Researcher: This site on a Streptomyces NAD(P)-dependent oxidoreductase mixes arginines, acidic side chains and exposed backbone, so a binder faces both kinds of charge as well as groups that need hydrogen bonds.

The target is: MATVGAAVRALGPAGPRVIHMGGGAGLLNDGGVRFFDAPGFPEEFKPYAIGQIQALDAYLALDEGVTWTYLSPPPVHFAPGERTGRYRTGLDRPVAGADGQARISYEDYAAALVDEIETPRHLNRRFTVG

The starting nanobody is: QVQLQESGGGLVQAGGSLRLSCAASGSDFSILKTGWYRQAPGKQRELLASIFSDGSTEYADSVKDRFTISRDNAKNTVYLQINSLKPEDTAVYYCNSRLRLPDDLIEEYWGQGTQVTVSS

Structure prediction before any mutation:
């Protein structure tokens, strides 16, 4: 399982900005249940998933002084692959492709992260890509 | 669908200038970022300058005193003014744009390139 961290950038007078490379287990499935809470969520991934869910909760509890963005990968199909430069964005639910599955390569996830750093579109919120 | 078209290249004497254009055609898109790159024979493609949706710009150190990136949003066109040209600036110049399309799709587009040849 890939480990993702947080990046903090100073935004001059507006204060620091944090771009957090988050987890996908907190996203909602078709039934409105977090993937973490769904039957069959693998035990070996629970410690990482709990950490990322707690991190998101901490960001959501922030008042002022820090601007943040949290980028969730898809809950299952997130792996090394090709950099295509193509992805869709979503909010609280995975972004499924034509085959019904949400997926992104590490390389395209990184492209999405760089795009958000360069052109902020998701201040003080979590988004996802696929 | 969406296409990027470079123009403005050609043969120029050392010390001369050219204005390269990158025109985006199509409908229902917005431009998040456009970069100008070049590639000389046998070399890797290198980024020269970028312009972002908010109008801010970035330049490679090697060209920041001679090249200027700008845009005309009404024409969906990004320009690269390339001044004080040297023979080592001879290359194919490419534009690359990151676009936002309908349904929250982000895609990357490359132009076909325009040749710049600087004679001594």
């Amino acid at each position: 399982m890939a480990t993702v961290g947080a990046a903090v950038r100073a935004l001059g007078p507006a204060g620091p900005r944090v771009i957090h490379m988050g987890g996908g287990a907190g996203l909602l499935n078709d039934g409105g249940v977090r993937f973490f809470d769904a039957p069959g969520f693998p035990e070996e991934f629970k410690p990482y998933a709990i950490g990322q869910i707690q991190a998101l909760d901490a960001y959501l509890a922030l008042d002022e002084g820090v601007t943040w963005t949290y980028l969730s990968p898809p809950p299952v199909h997130f792996a090394p692959g090709e950099r295509t430069g193509r992805y869709r964005t979503g909010l609280d639910r995975p972004v499924a492709g034509a085959d019904g599955q949400a997926r992104i390569s590490y390389e395209d996830y990184a492209a999405a992260l760089v795009d958000e750093i360069e052109t902020p579109r998701h201040l003080n919120r979590r988004f996802t890509v696929g | 669908q969406v296409q990027l078209q470079e123009s403005g290249g050609g043969l120029v004497q050392a010390g001369g200038s050219l204005r390269l254009s990158c025109a985006a055609s199509g409908s229902d898109f917005s431009i998040l970022k456009t970069g100008w790159y070049r590639q000389a024979p046998g070399k890797q493609r290198e980024l020269l300058a970028s312009i972002f949706s908010d109008g801010s710009t970035e330049y490679a150190d090697s060209v920041k005193d001679r090249f200027t990136i700008s845009r005309d949003n009404a024409k969906n066109t990004v320009y690269l003014q390339i001044n004080s040209l040297k023979p080592e600036d001879t290359a194919v110049y490419y534009c690359n744009s990151r676009l936002r399309l309908p349904d929250d799709l982000i895609e990357e587009y490359w132009g076909q390139g325009t040749q710049v040849t600087v004679s001594s």

How do they meet?

Modeller: The structures and binding effects are all computed, not measured, and may be mistaken. Numbering is sequential along each chain, with no antibody scheme. The binder's CDR3 loop runs along target residues Gly85 to Thr89, making backbone hydrogen bonds. Binder residues Lys33, Arg98, Glu107 and Glu108 form salt bridges with target Glu118, Asp115, Arg86 and Arg83, respectively. Each candidate is compared with the parent sequence, meaning the best design so far.

Researcher: What happens with K33R and I106V?

Modeller: The pair underperforms badly in silico. Binder Val106 keeps isoleucine's backbone hydrogen bond and packing with target Tyr87, but Arg33 only grazes target Glu118, losing lysine's salt bridge. That loss is the likelier cause, though neither swap is isolated.

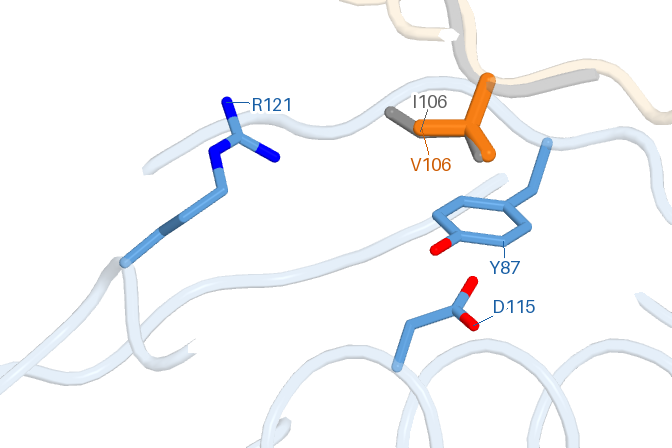
I106V is shown near target Tyr87, Asp115 and Arg121, with the old side chain gray, the new one orange and target residues blue. These views use one predicted model apiece and draw its polar contacts as dashes; a bond that most other predictions lack is treated as absent in the text.

Researcher: And K33H, R98N, D103E and E107Q together?

Modeller: They are expected to reduce affinity sharply, and no reliable binding pose emerges. Three swaps remove charges that pair with target Glu118, Asp115 and Arg86, while the fourth alters a residue hydrogen-bonded to target Arg88. The blame cannot be divided.

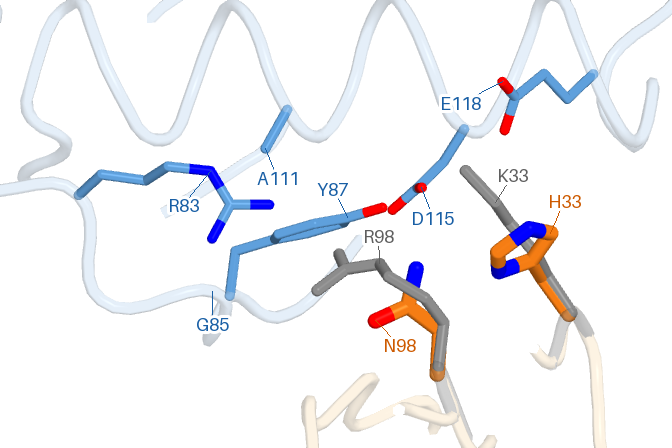
R98N and K33H are overlaid on the parent's pose near target Arg83, Asp115 and Glu118.

Researcher: How about K33D, S53N, P102L and L105I?

Modeller: This candidate also falls far behind in silico, with no dependable placement. Binder Asp33 would face target Glu118 with a like charge, a plausible cause. The other swaps could disturb light contacts with target Thr119 and Arg88, or leucine's packing against target Arg86 and Arg88.

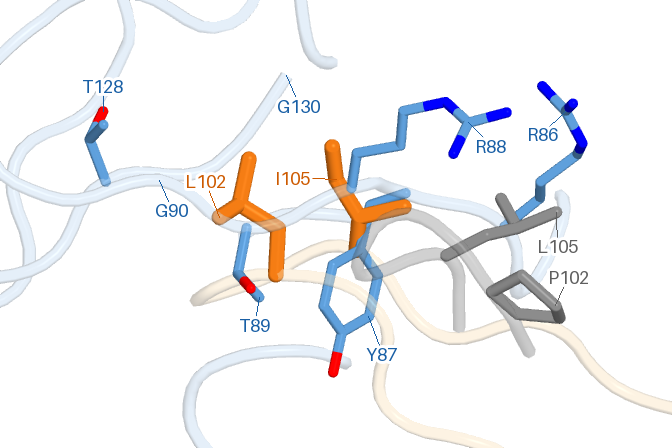
L105I and P102L are overlaid on the parent's pose beside target Arg86, Tyr87 and Arg88.

Researcher: What do L105W and E107D do?

Modeller: Predicted affinity is about unchanged, so the parent sequence stays. Binder Trp105 adds target Tyr87 to leucine's contacts, and the shorter Asp107 still bridges to target Arg86. Binder Asp104 loses its packing against target Thr89, perhaps offsetting any gain.

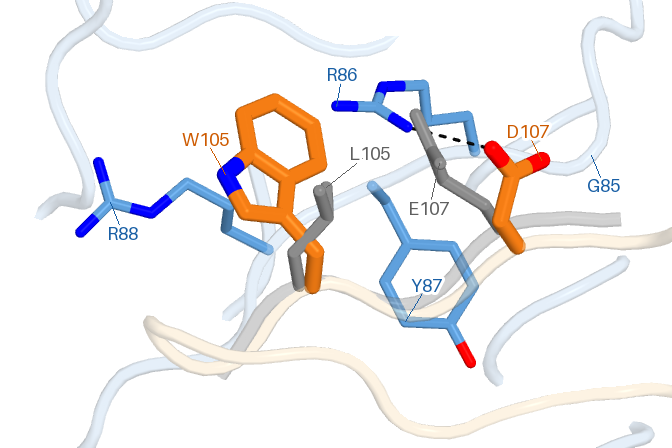
L105W and E107D appear beside target Arg86, Tyr87 and Arg88.

Researcher: Suppose the swaps are F52K, D104Y, E107W and E108W.

Modeller: Expected affinity drops steeply, and the pose is uncertain. The tryptophans cannot replace the glutamates' salt bridges to target Arg86 and Arg83. Side chains resting against target Glu118 and Thr89 change too, so several causes are possible.

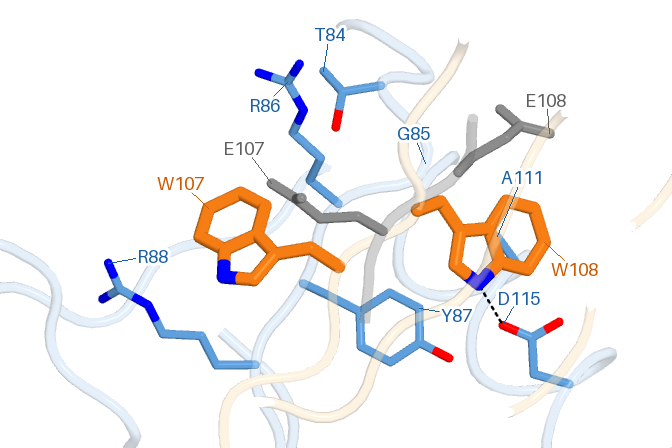
E108W and E107W appear with target Thr84, Gly85 and Arg86.

Researcher: And E108K alone?

Modeller: It underperforms heavily in silico, yielding no trustworthy pose. Binder Glu108 pairs with target Arg83 while its backbone bonds to target Gly85. Lysine probably turns that attraction into repulsion, unsettling this end of the loop.

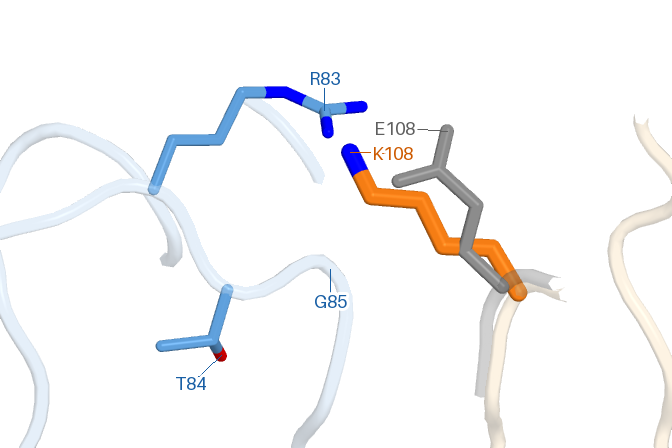
E108K is overlaid on the parent's pose near target Arg83, Thr84 and Gly85.

Researcher: What about L32Y, in CDR1?

Modeller: It is expected to reduce affinity greatly, and the binder has no clear placement. Binder Leu32 only brushes target Thr119 and Arg121, so its contacts explain little. There may be no room for tyrosine's ring.

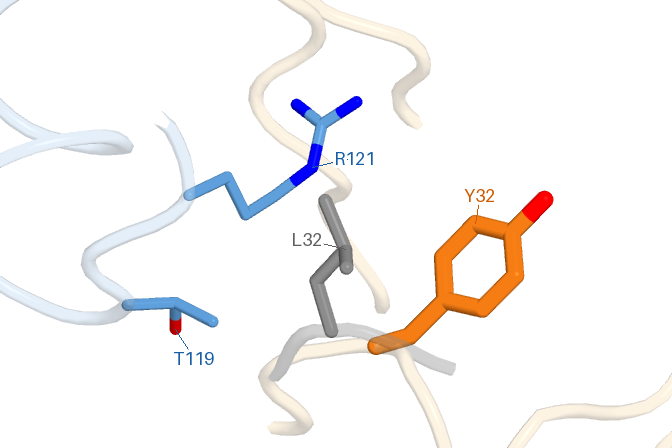
L32Y is overlaid on the parent's pose beside target Thr119 and Arg121.

Researcher: In CDR2, how do F52S and S53K fare?

Modeller: They perform about level in silico and are not kept. Binder Ser52 gives up most of phenylalanine's contact with target Glu118, while position 53 still just skims target Thr119. New packing between binder Asp54 and target Pro13 may compensate.

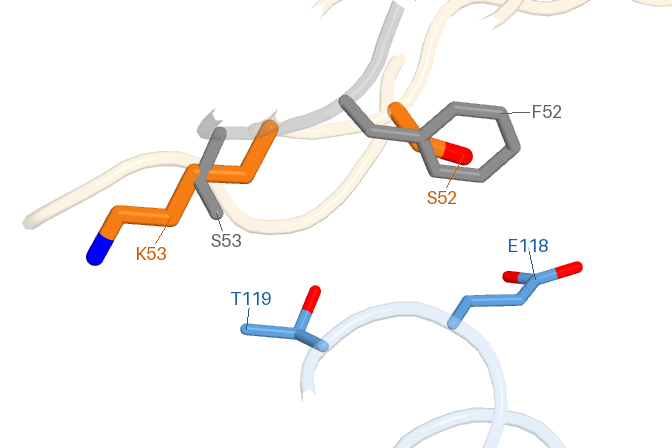
F52S and S53K appear beside target Glu118 and Thr119.

Researcher: What does R100W do?

Modeller: Modelled affinity hardly moves, and the parent sequence stands. Binder Arg100 lies against target Arg121, positive beside positive. Tryptophan keeps the packing without that charge, and binder Arg98 gains packing against target Asp115. The contacts do not explain why no benefit follows.

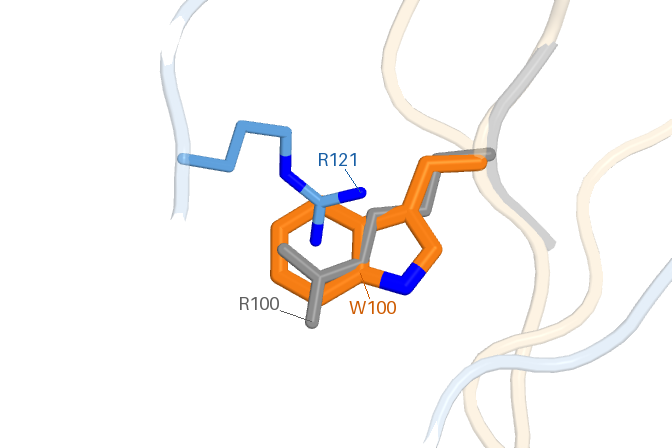
R100W appears next to target Arg121.

Researcher: And R98G?

Modeller: A large loss of affinity is predicted, with no settled pose. Binder Arg98 both bridges to target Asp115 and hydrogen-bonds to the backbone of target Gly85. Glycine removes the whole side chain and may also loosen the loop.

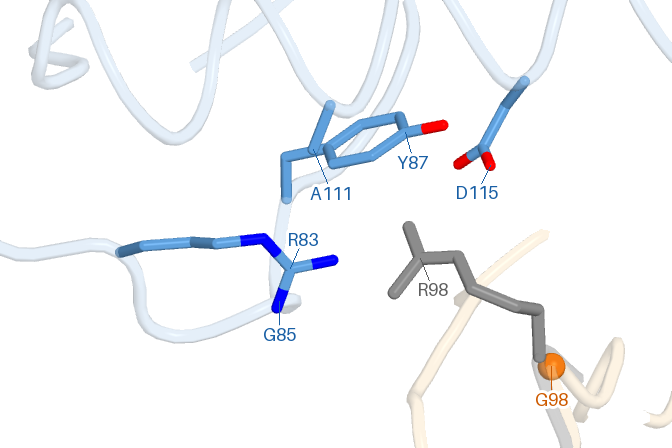
R98G is overlaid on the parent's pose near target Arg83, Gly85 and Asp115.

Researcher: What about R98Y at the same position?

Modeller: It too underperforms severely in silico, without a credible pose. Tyrosine offers bulk but no positive charge for target Asp115. Both results suggest that arginine's charge and hydrogen bonding outweigh its closeness to target Arg83.

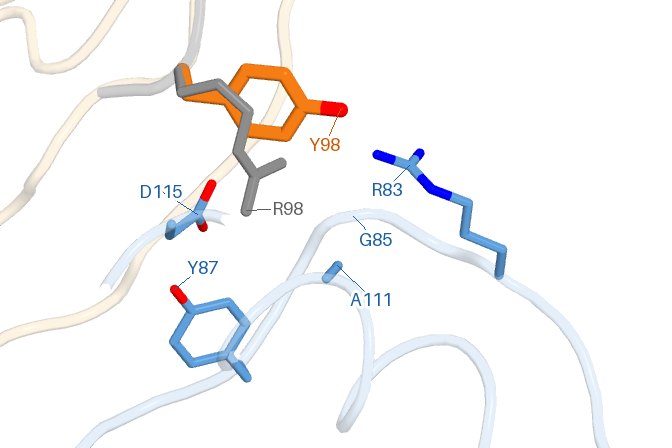
R98Y is overlaid on the parent's pose near target Arg83, Gly85 and Asp115.

Researcher: How does a candidate with F52I, R100W, L105N and E107R compare?

Modeller: It roughly ties in silico and is set aside. Binder Arg107 trades a salt bridge for a like charge beside target Arg86, and Asn105 keeps packing only with target Arg88. Binder Ile52 and Trp100 preserve their positions' packing, while Ser53 gains a hydrogen bond to target Thr119. The lost bridge seems dispensable in this combination.

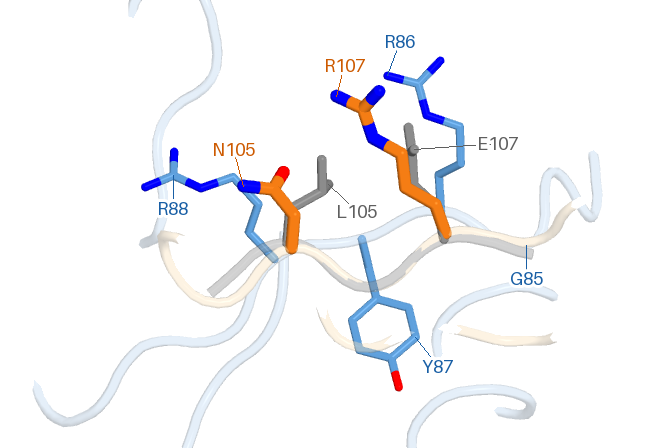
L105N and E107R appear beside target Arg86, Tyr87 and Arg88.

Researcher: And R100Y with P102K?

Modeller: These are expected to reduce affinity substantially, leaving the pose unresolved. Binder Pro102 lightly touches target Arg88, so lysine might bring repulsion or relax a useful bend. Tyrosine's fit beside target Arg121 could also be responsible.

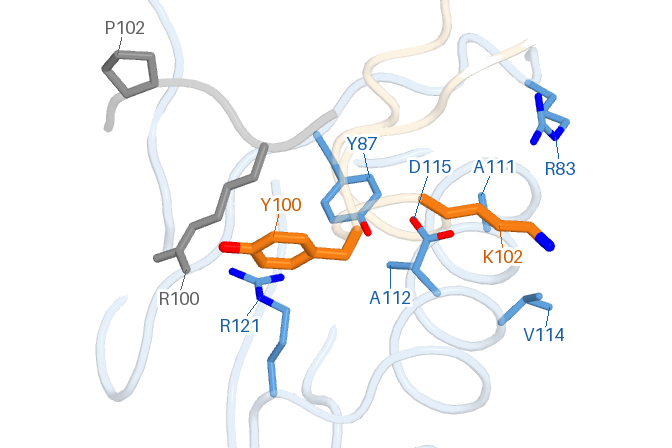
R100Y and P102K are overlaid on the parent's pose with target Tyr87, Asp115 and Arg121.

Researcher: What comes of E58N, R100F, P102E and I106V?

Modeller: This candidate outperforms in silico and becomes the parent sequence. Binder Phe100 rests against target Arg121 without a like charge, Val106 retains both interactions with target Tyr87, and Arg98 gains packing with target Asp115. Binder Glu102 only grazes target Arg88, though its charge may suit that neighbour, and position 58 has no persistent contact before or after. No single swap can take the credit.

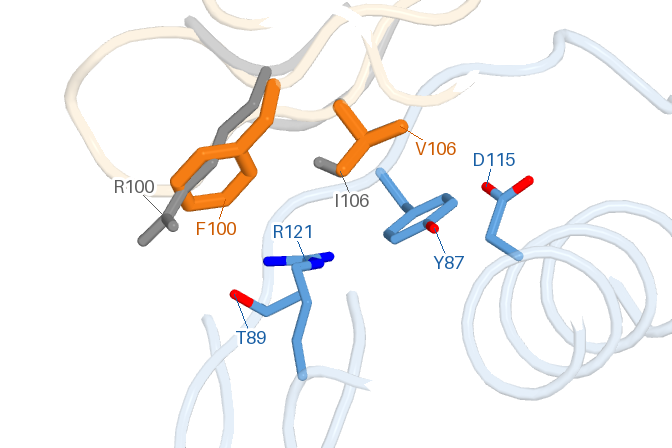
I106V and R100F appear with target Tyr87, Thr89 and Arg121.

Researcher: From there, what does F100L do?

Modeller: It is expected to enhance affinity and is carried forward. Both side chains lie against target Arg121, so the contacts do not explain the gain. The smaller, more flexible leucine may fit more comfortably than a ring.

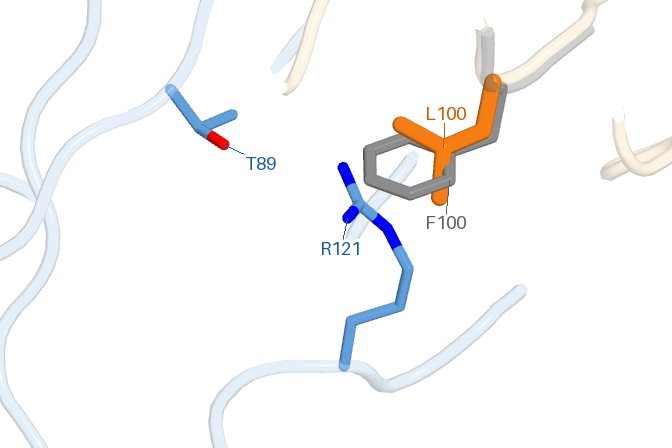
F100L appears near target Thr89 and Arg121.

Researcher: And L100F with L105I?

Modeller: The pair underperforms by a wide margin in silico. Binder Phe100 still meets target Arg121 but undoes the preceding gain. Binder Ile105 keeps contact with target Arg86 and loses Arg88, to which binder Asp103 also loses its backbone hydrogen bond. Isoleucine's branching near the backbone may shift the loop.

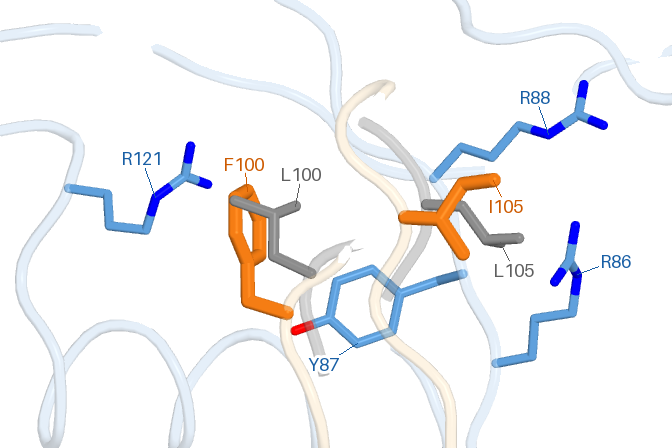
L105I and L100F appear with target Arg86, Arg88 and Arg121.

Researcher: How does S53Y fare?

Modeller: It is expected to reduce affinity, so serine stays. Binder Tyr53 packs against target Thr119, which serine scarcely reaches, so lost contact is not the explanation. The ring's bulk may hinder CDR2 from settling against the target.

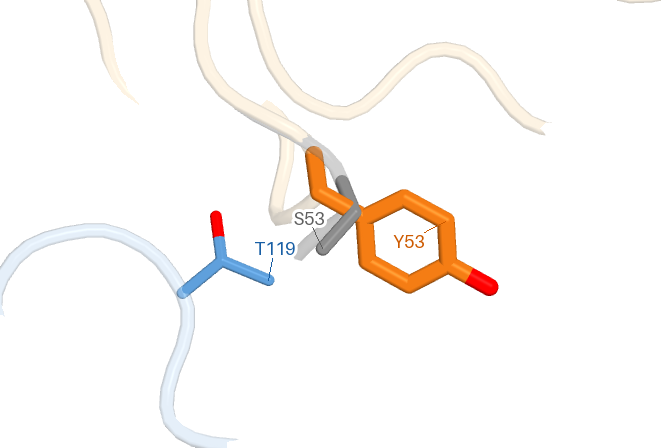
S53Y appears beside target Thr119.

Researcher: What about F52I and N58E?

Modeller: Together they outperform the parent sequence in silico and are kept. Binder Ile52 maintains packing with target Glu118, while the restored Glu58 has no lasting target contact. Nearby, binder Ser53 gains a hydrogen bond to target Thr119, Leu32 trades its backbone hydrogen bond to that threonine for packing, and Asp54 meets target Pro13. Binder Arg98 loses packing with target Asp115 but keeps the salt bridge. The smaller residue at 52 may let its neighbours settle closer, although its effect is not isolated.

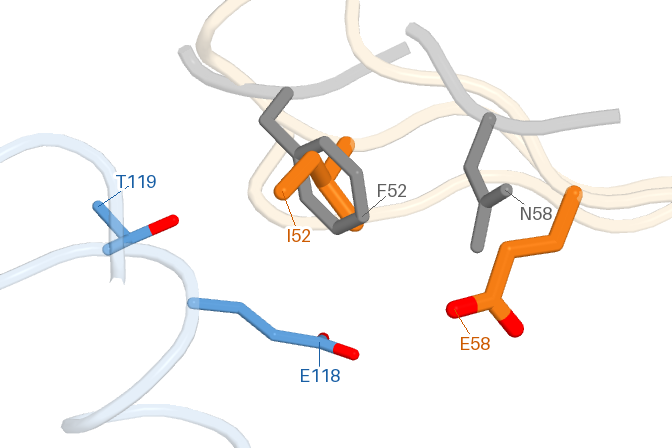
F52I and N58E are shown with target Glu118 and Thr119.

Researcher: Which design is best overall?

Modeller: That one, which far outperforms the start in silico and differs from it by F52I, R100L, P102E and I106V.

Its sequence is: QVQLQESGGGLVQAGGSLRLSCAASGSDFSILKTGWYRQAPGKQRELLASIISDGSTEYADSVKDRFTISRDNAKNTVYLQINSLKPEDTAVYYCNSRLLLEDDLVEEYWGQGTQVTVSS

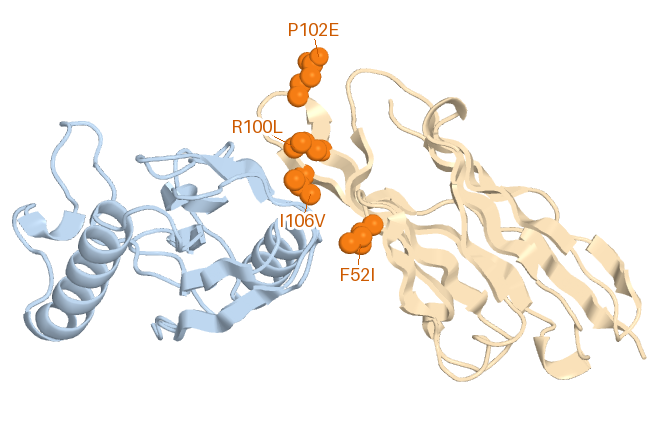
The whole final complex shows the target in pale blue, the binder in pale orange and side chains that differ from the start as orange spheres.

Researcher: So what does this target want from a binder?

Modeller: The predictions favor keeping three charged anchors: binder Lys33 for target Glu118, Arg98 for target Asp115 and Gly85, and Glu108 for target Arg83. Single swaps support the latter two, while the case for Lys33 rests on combinations. Binder residues 103, 104 and 106 supply backbone hydrogen bonds along the target strand from Tyr87 to Thr89.

Around these, the predictions favor modest side chains on the binder: leucine at 100 against target Arg121, leucine at 32 and serine at 53 beside target Thr119, and, as parts of combinations, Ile52, Glu102 and Val106. Positions 105 and 107 tolerate some variety, though both candidates with Ile105 fare poorly. The predictions argue against losing Arg98, reversing the charge at 108, or placing tyrosine at 32 or 53.